# Nanobody design review: an Mth938-like domain-containing protein

The target is an Mth938-like domain-containing protein from Alphaproteobacteria. Its binding site combines strands and their connecting loop with a neighbouring helical patch.

Target sequence: MALDRSSPHLPRPALIDAYGDGGFRLGDLSHRGSIACLPDGVWAVPAATPDGIGEEVVALVLGSDPPVEILLIGTGLTPWTVPEALRTRLRENGIVVEAMTTGAAVRTWNMLLAERRRVGAVLIAVP

Starting nanobody: EVQLVESGGGVVQPGGSLRLSCAASGFTLSTNAMYWYRQAAGIERELIASIDSEGATNYVDSVKGRFTISRDNSENTMYLQMNSLRAEDTGLYYCAKAKNWNFPGPVPAKEMDYWGQGTLVTVSS

In silico complex, binder last:
Amino acid sequence: MALDRSSPHLPRPALIDAYGDGGFRLGDLSHRGSIACLPDGVWAVPAATPDGIGEEVVALVLGSDPPVEILLIGTGLTPWTVPEALRTRLRENGIVVEAMTTGAAVRTWNMLLAERRRVGAVLIAVP
Amino acid sequence: EVQLVESGGGVVQPGGSLRLSCAASGFTLSTNAMYWYRQAAGIERELIASIDSEGATNYVDSVKGRFTISRDNSENTMYLQMNSLRAEDTGLYYCAKAKNWNFPGPVPAKEMDYWGQGTLVTVSS
């Protein structure tokens, strides 16, 4: 499914209860594949690796209302460095980006969401 | 077949130390989230410590600073080092694993699919 802001998996942010098996559990929703968790919802993301985070994912993040101030990129199991062009583009829109493993990103997302921070997370699924 | 076998329990005086082991077979322990639960008499099993697939550890407040999880990949074994033991630490200790999920926060025992048999720790003079 193409990324469509009007068609979220969830029309609200949610804590992530579990991850693994190629997906994520958010309350009653179980999703196989990568996700974007934003202040205004949760979307399926077609990227299997962080290099697959393309323009449509970036546009989804930038279009969030409330706006994202902190973007977490959960990179899977291995290190990945945010490309400078991406970091600069996000910073120009007021977004600080941090890359970390998916597990670390899930924990950080849950913490910051519970603190009502304007956090977003693009999370690459792990096995 | 997934199997978990705990060992290392015993009787120890207050302030003493024990190291528990959880030997795993049927899966690779070091790439799976693993959990330690304890059960005092008449009480439900409660999570005390966890280690995720990346090696990040979490502890409940009552054991933080006293208990440490570690792993040995070559032996496919998880450990729980318990220091400064107290009488309230007495109980049956279990290691556990969910089938395919990692849990980022507190998790009730019902989410676990595989359990060891338990190893008894008694803290008394």

Numbering is sequential along each chain and follows no antibody scheme. All structures and changes in binding described here are computed, and none is measured.

In the starting model, the binder's CDR3 runs along the target's strand region from Asn100 to Pro104, and its Glu111 forms a salt bridge with target Arg25. From CDR2, Asp52 and Glu54 pair with the target's helical Arg107. Each candidate is built on, and compared with, the baseline, meaning the best design so far. Swaps are always in the binder.

## Pro104→Leu

The Pro104→Leu variant has a predicted affinity similar to the baseline's. Proline packs against target Asp17, Val106 and Arg107. Leucine keeps these, reaches Ile16 and Tyr19, and makes a backbone hydrogen bond with Asp17, plausibly through the amide hydrogen that proline lacks. The added contacts bring no clear benefit, and the swap is not kept.

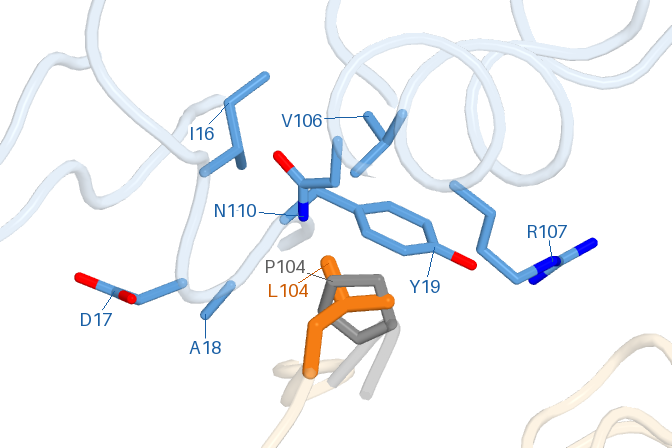
Pro104→Leu beside target Asp17, Val106 and Arg107, with the old side chain in gray, the new one in orange and target residues in blue. Dashes in these pictures mark polar contacts in a single prediction; a bond that most other predictions lack is treated as absent in the text.

## Pro104→Lys

When Pro104→Lys is introduced, predicted binding declines sharply. No reliable pose emerges, so the explanation is an inference: lysine would bring a positive charge to where proline rests against the target's nonpolar Val106 and positive Arg107. Proline stays.

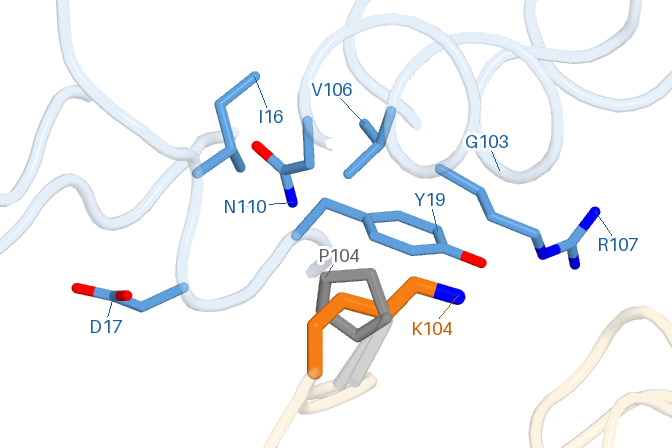
Pro104→Lys with target Asp17, Val106 and Arg107.

## Glu54→Asp

Assuming the binder acquires Glu54→Asp, the complex is expected to be more stable. The shorter CDR2 acid keeps the salt bridge to target Arg107 and the hydrogen bond and packing with Thr101, while its bond to the target backbone moves from Gly103 to Ala104. Binder Asp52 also gains a hydrogen bond to target Tyr19. The same charge on a shorter arm may seat CDR2 better against the helix. This becomes the baseline.

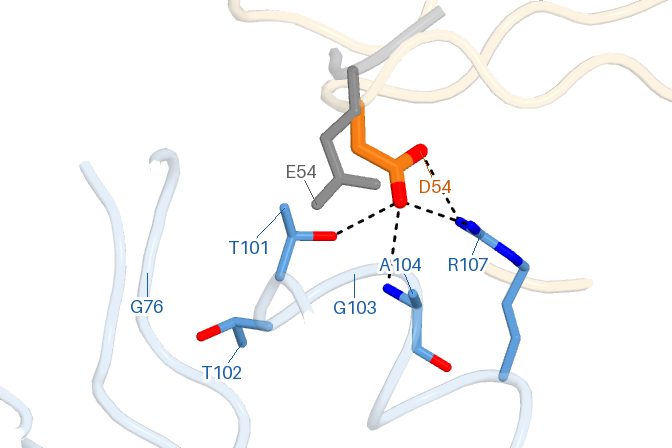
Glu54→Asp with target Thr101, Gly103, Ala104 and Arg107.

## Asn100→Ser, Asn102→Ser and Phe103→Val

The binder bearing Asn100→Ser, Asn102→Ser and Phe103→Val is predicted to stick far worse than the baseline. The original residues meet target Asp21, Tyr19 and Ala18, respectively, and the candidate cannot be placed with confidence. Shrinking all three side chains may leave CDR3 too little surface against the strand. None is kept.

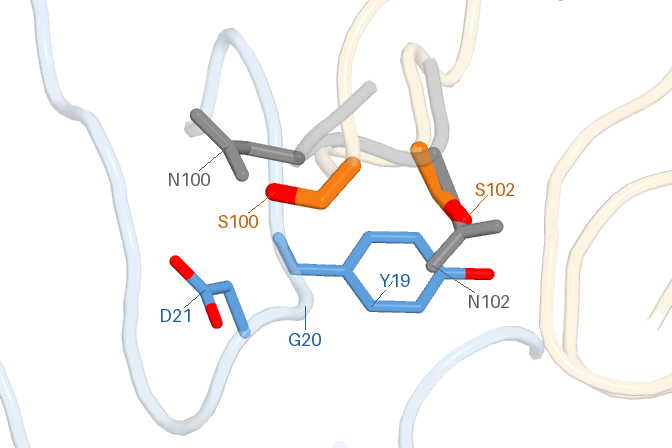
Asn100→Ser and Asn102→Ser with target Tyr19, Gly20 and Asp21.

## Thr57→Ile and Asn102→His

The variant with Thr57→Ile and Asn102→His has higher predicted affinity than the baseline. Binder position 57 makes no lasting target contact before or after. His102 preserves the backbone pairing and packing with target Tyr19, but trades asparagine's additional bond to that backbone for one to the backbone of target Pro127. Binder Asp52 now also packs against Tyr19. Histidine's location makes it the likelier contributor, though neither swap is isolated. Both carry forward.

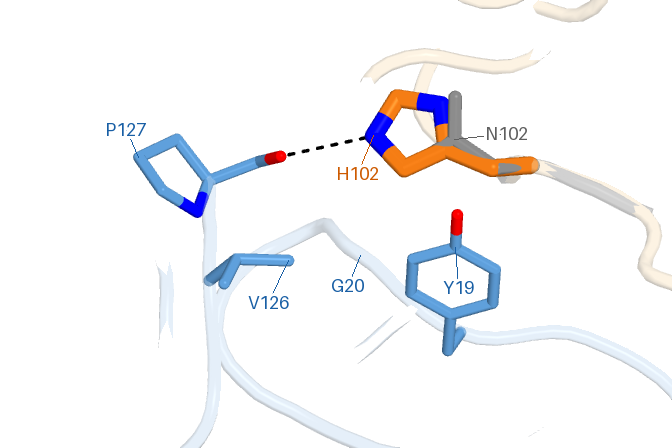
Asn102→His with target Tyr19, Gly20 and Pro127.

## Pro104→Leu, Pro106→Ile and Lys110→Arg

When Pro104→Leu, Pro106→Ile and Lys110→Arg enter the baseline, modelled binding improves. Leu104 retains the packing against target Asp17, Val106 and Arg107 and adds backbone pairing with Asp17. Binder positions 106 and 110 make no steady contact in either form. Elsewhere, binder Ala56 meets target Arg107, and binder Asn100 and Trp101 gain contacts with target Asp21, while CDR2 gives up some contacts with target Tyr19 and Ala104.

Leucine alone makes little difference in the starting design, so the gain may depend on the accompanying or earlier swaps, perhaps through a reshaped loop. All three carry forward. In this baseline, binder His102 has an extra hydrogen bond to target Tyr19, and binder Asp54 retains only its salt bridge.

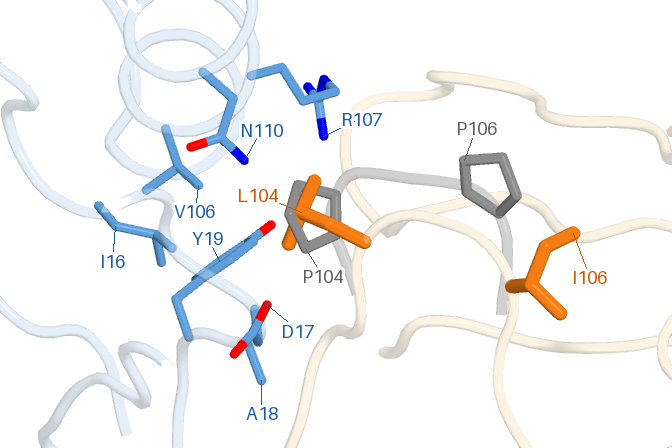
Pro104→Leu and Pro106→Ile with target Asp17, Val106 and Arg107.

## Ile57→Thr, His102→Tyr and Phe103→Thr

If the binder acquires Ile57→Thr, His102→Tyr and Phe103→Thr, the complex is expected to be far less stable. In the baseline, Ile57 has no steady contact, His102 bonds to target Tyr19, and Phe103 lies against target Ala18 and Arg25. The candidate has no dependable pose. A bulkier ring at 102 or the missing ring at 103 could be responsible, and the baseline stands.

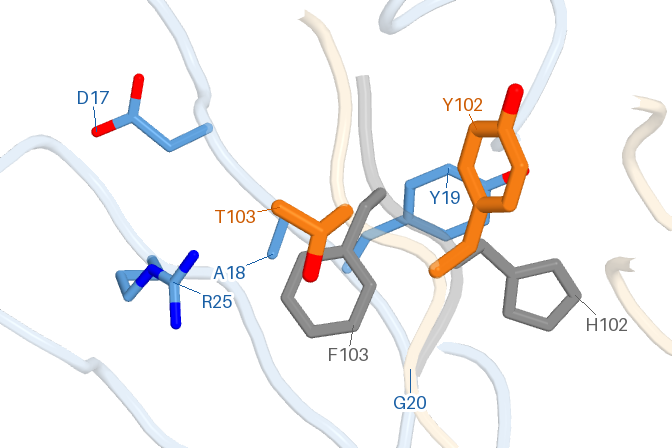
His102→Tyr and Phe103→Thr with target Ala18, Tyr19 and Arg25.

## Asp54→Glu, Asn58→Thr and His102→Tyr

The binder carrying Asp54→Glu, Asn58→Thr and His102→Tyr is predicted to hold the target much more weakly. Glu54 reaches target Thr101 and Ala104 but lacks the Arg107 salt bridge. Tyr102 keeps backbone pairing and packing with target Tyr19 without histidine's extra hydrogen bond. Binder position 58 has no steady contact either way. Either lost polar interaction could matter, and the candidate is dropped.

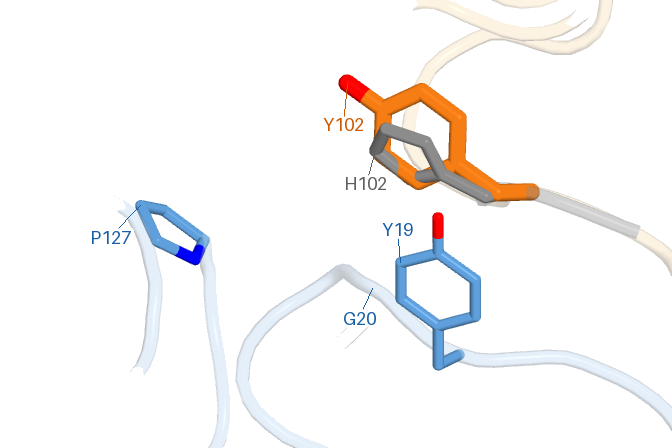
His102→Tyr with target Tyr19, Gly20 and Pro127.

## Asp54→Gly and Leu104→Ile

The variant with Asp54→Gly and Leu104→Ile has far lower predicted affinity. Glycine removes the salt bridge to target Arg107. Isoleucine keeps backbone pairing with target Asp17 and packs against Tyr19 and Val106, but no longer against Asp17 or Arg107. Both swaps thus withdraw from the same arginine, a plausible cause of the decline. Neither is kept.

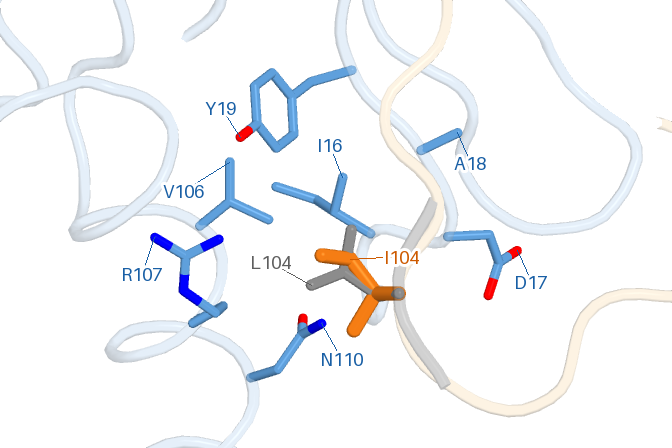
Leu104→Ile with target Asp17, Tyr19, Val106 and Arg107.

## Asp54→Gln and His102→Ala

When Asp54→Gln and His102→Ala are introduced, computed binding falls steeply. No trustworthy pose results. Chemically, glutamine lacks the charge that pairs with target Arg107, and alanine lacks the ring that sits by target Tyr19, so both CDR2 and CDR3 probably lose support. The baseline is unchanged.

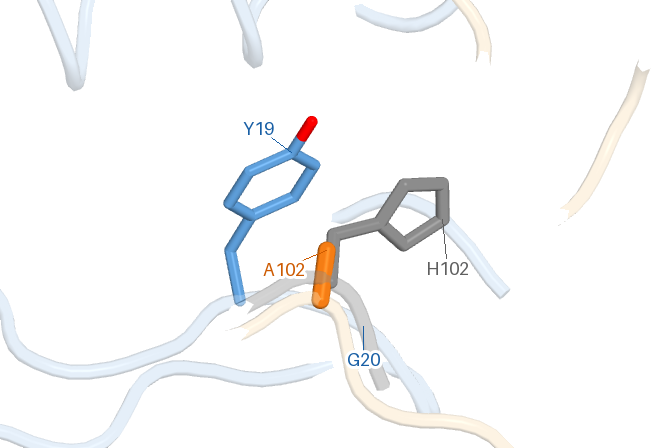
His102→Ala with target Tyr19 and Gly20.

## Asn100→His, His102→Val and Leu104→Val

Assuming the binder takes on Asn100→His, His102→Val and Leu104→Val, the complex is predicted to be much less stable. His100 still touches target Asp21 but loses asparagine's hydrogen bonds to it. Val102 loses the extra bond to target Tyr19, and Val104 leaves target Val106 and Arg107 for Tyr19. Both valines keep their backbone pairing, which suggests that this pairing is insufficient by itself. The candidate is set aside.

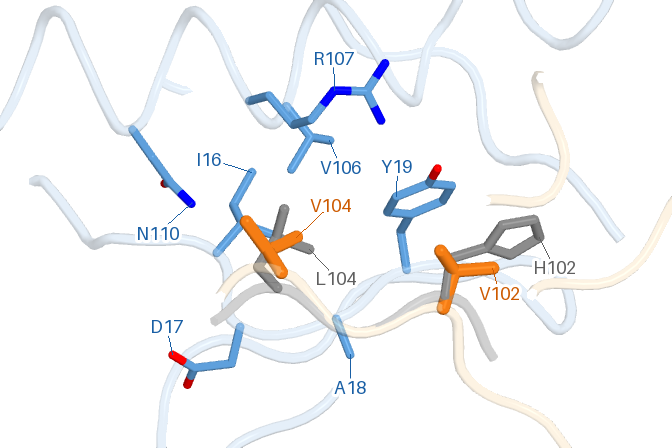
Leu104→Val and His102→Val with target Asp17, Tyr19, Val106 and Arg107.

## Asn32→Tyr, His102→Asn and Ile106→Pro

The binder bearing Asn32→Tyr, His102→Asn and Ile106→Pro is modelled as sticking far worse. Its positions 32, in CDR1, and 106 remain without steady contacts. Asn102 still engages target Tyr19, with its extra hydrogen bond going to the backbone. Binder Phe103 loses target Arg25, while binder Leu104 gains target Ile16. These modest shifts do not explain so large a drop. No swap is retained.

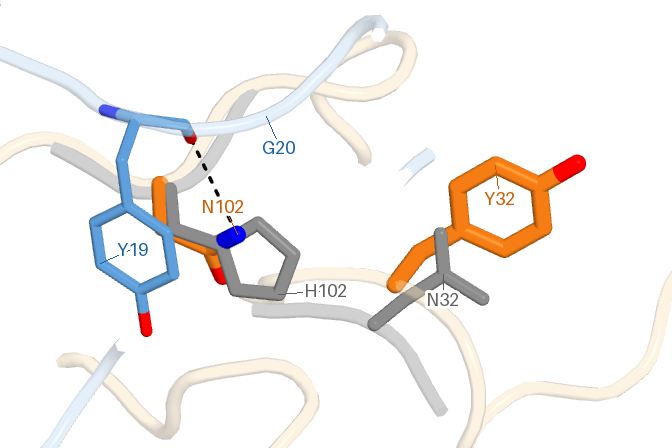
His102→Asn and Asn32→Tyr with target Tyr19 and Gly20.

## Asp54→Glu, His102→Tyr and Glu111→Tyr

The variant combining Asp54→Glu, His102→Tyr and Glu111→Tyr has much lower predicted affinity. Here Glu54 keeps the salt bridge to target Arg107 and adds contacts with Thr101 and Ala104. However, Tyr102 lacks the extra bond to target Tyr19, and Tyr111 only grazes target Arg25, where glutamate forms a salt bridge. The added contacts apparently cannot offset these losses, and the baseline stays.

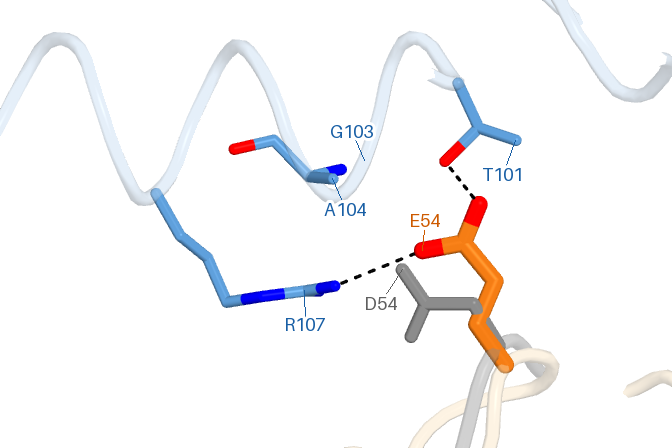
Asp54→Glu with target Thr101, Ala104 and Arg107.

## Glu111→Pro

When Glu111→Pro is introduced alone, predicted binding declines severely. The swap removes the acid that pairs with target Arg25, and the binder's placement becomes uncertain. Proline also constrains the backbone, so lost charge and a distorted CDR3 are both plausible causes. Glutamate stays.

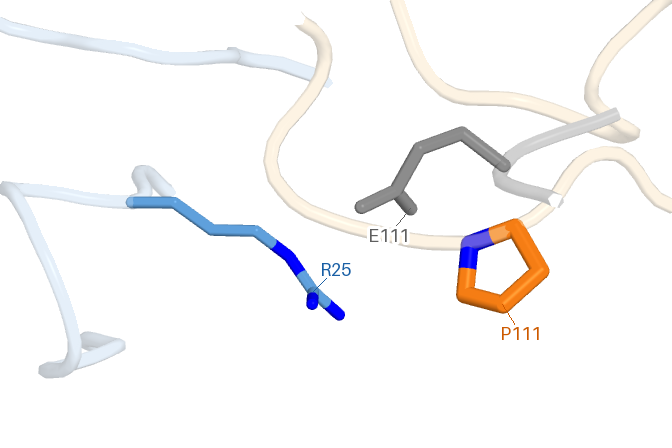
Glu111→Pro with target Arg25.

## Asp54→Tyr and Glu111→Gln

Should the binder acquire Asp54→Tyr and Glu111→Gln, the complex is expected to be far less stable. Tyr54 rests against target Thr101 and Gly103 instead of pairing with Arg107, and Gln111 reduces the salt bridge with target Arg25 to a hydrogen bond. Neutral contacts seem to be poor substitutes for charge pairing at these arginines. Neither swap carries forward.

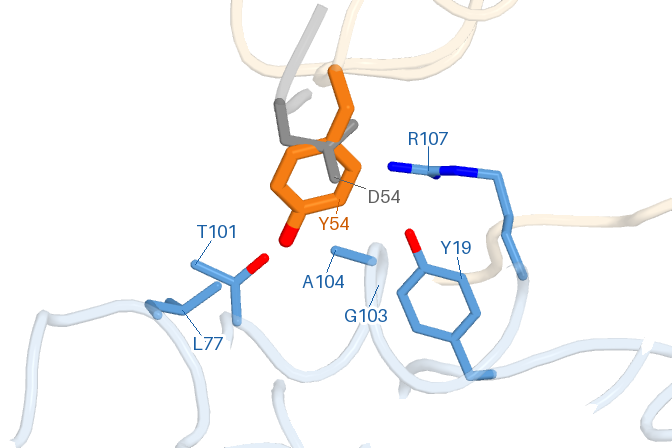
Asp54→Tyr with target Thr101, Gly103 and Arg107.

## Leu104→Val

The binder bearing Leu104→Val is predicted to stick worse than the baseline. Valine keeps the backbone bond and packing with target Asp17 and touches Tyr19, but loses Val106 and Arg107. Binder Asn100 and Trp101 also lose contacts with target Asp21. This isolated swap suggests that valine is too short to span strand and helix as leucine does, with effects further along the loop. Leucine stays.

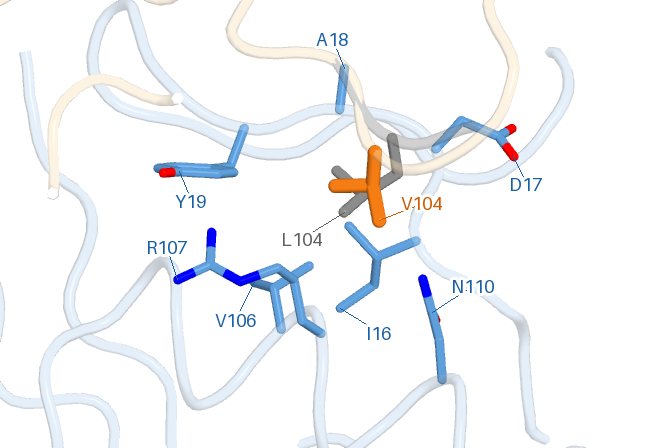
Leu104→Val with target Asp17, Tyr19, Val106 and Arg107.

## Asp54→Glu, His102→Asn and Leu104→Ile

The variant with Asp54→Glu, His102→Asn and Leu104→Ile has far lower computed affinity. Glu54 holds target Arg107 and adds bonds to Thr101 and Ala104. Asn102 directs its extra hydrogen bond to the backbone of target Tyr19, and Ile104 gains packing on Tyr19 but loses it on target Asp17 and Arg107. The swaps are chemically conservative, so their joint cost points to a need for precise shape. They are not kept.

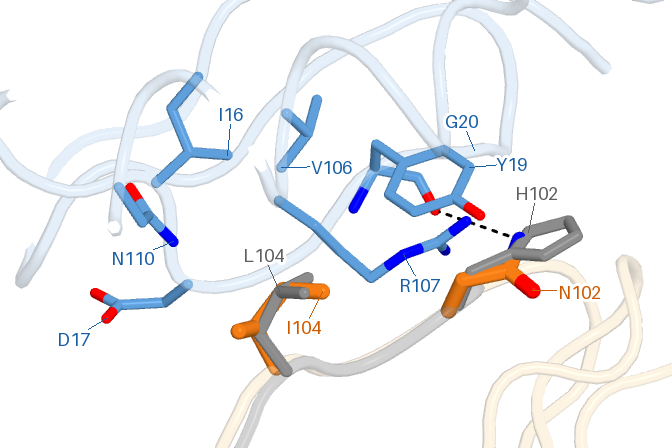
Leu104→Ile and His102→Asn with target Asp17, Tyr19, Val106 and Arg107.

## Trp101→Leu, Phe103→Asp and Glu111→Gln

When Trp101→Leu, Phe103→Asp and Glu111→Gln are introduced, modelled binding drops sharply. In the baseline, Trp101 covers the target from Ala18 to Asp21 and from Gly23 to Arg25, while Phe103 and Glu111 also engage Arg25. The candidate yields no convincing pose. Removing both aromatic side chains and the acid at 111 probably dismantles this patch, though their shares cannot be separated. The baseline stands.

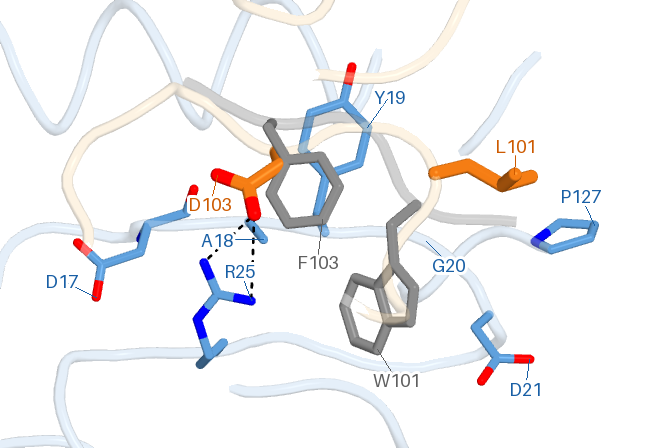
Trp101→Leu and Phe103→Asp with target Ala18, Tyr19, Asp21 and Arg25.

## The final design

The best design carries Glu54→Asp, Thr57→Ile, Asn102→His, Pro104→Leu, Pro106→Ile and Lys110→Arg. It is predicted to bind far better than the starting nanobody, and its interface is modelled with confidence.

Final sequence: EVQLVESGGGVVQPGGSLRLSCAASGFTLSTNAMYWYRQAAGIERELIASIDSDGAINYVDSVKGRFTISRDNSENTMYLQMNSLRAEDTGLYYCAKAKNWHFLGIVPAREMDYWGQGTLVTVSS

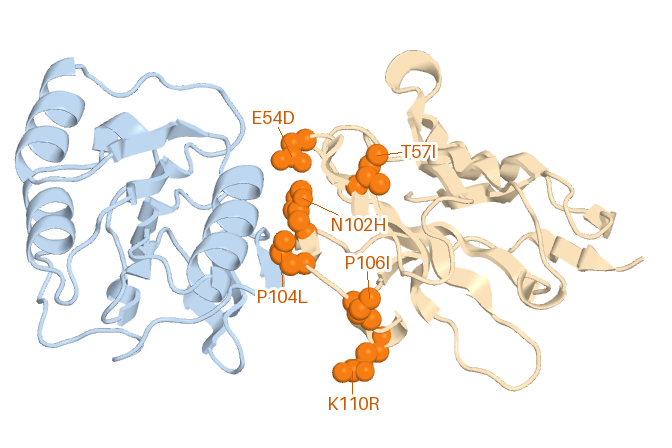
The whole final complex, with the target in pale blue, the binder in pale orange and side chains that differ from the start as orange spheres.

## What this target wants from a binder

The predictions favor a CDR3 whose backbone pairs with target Asp21, Tyr19 and Asp17 through binder positions 100, 102 and 104. The preferred side chains are a hydrogen-bonding asparagine at 100, histidine at 102, and a nonpolar leucine at 104 that reaches target Val106 and Arg107. Between them, binder Trp101 and Phe103 supply aromatic packing. The evidence for positions 100 to 103 comes only from combined swaps.

They also favor acids facing the target's arginines: binder Asp52 and Asp54 at Arg107, and binder Glu111 at Arg25. Aspartate outperforms glutamate at 54, while Asp52 is never varied. Binder Ile57, Ile106 and Arg110 accompany gains without steady target contacts, so their individual value is unknown.

The swaps to avoid on direct predicted evidence are lysine or valine at 104 and proline at 111. Combined swaps also argue against neutralizing the acids, shrinking the aromatics, replacing His102 or putting isoleucine at 104.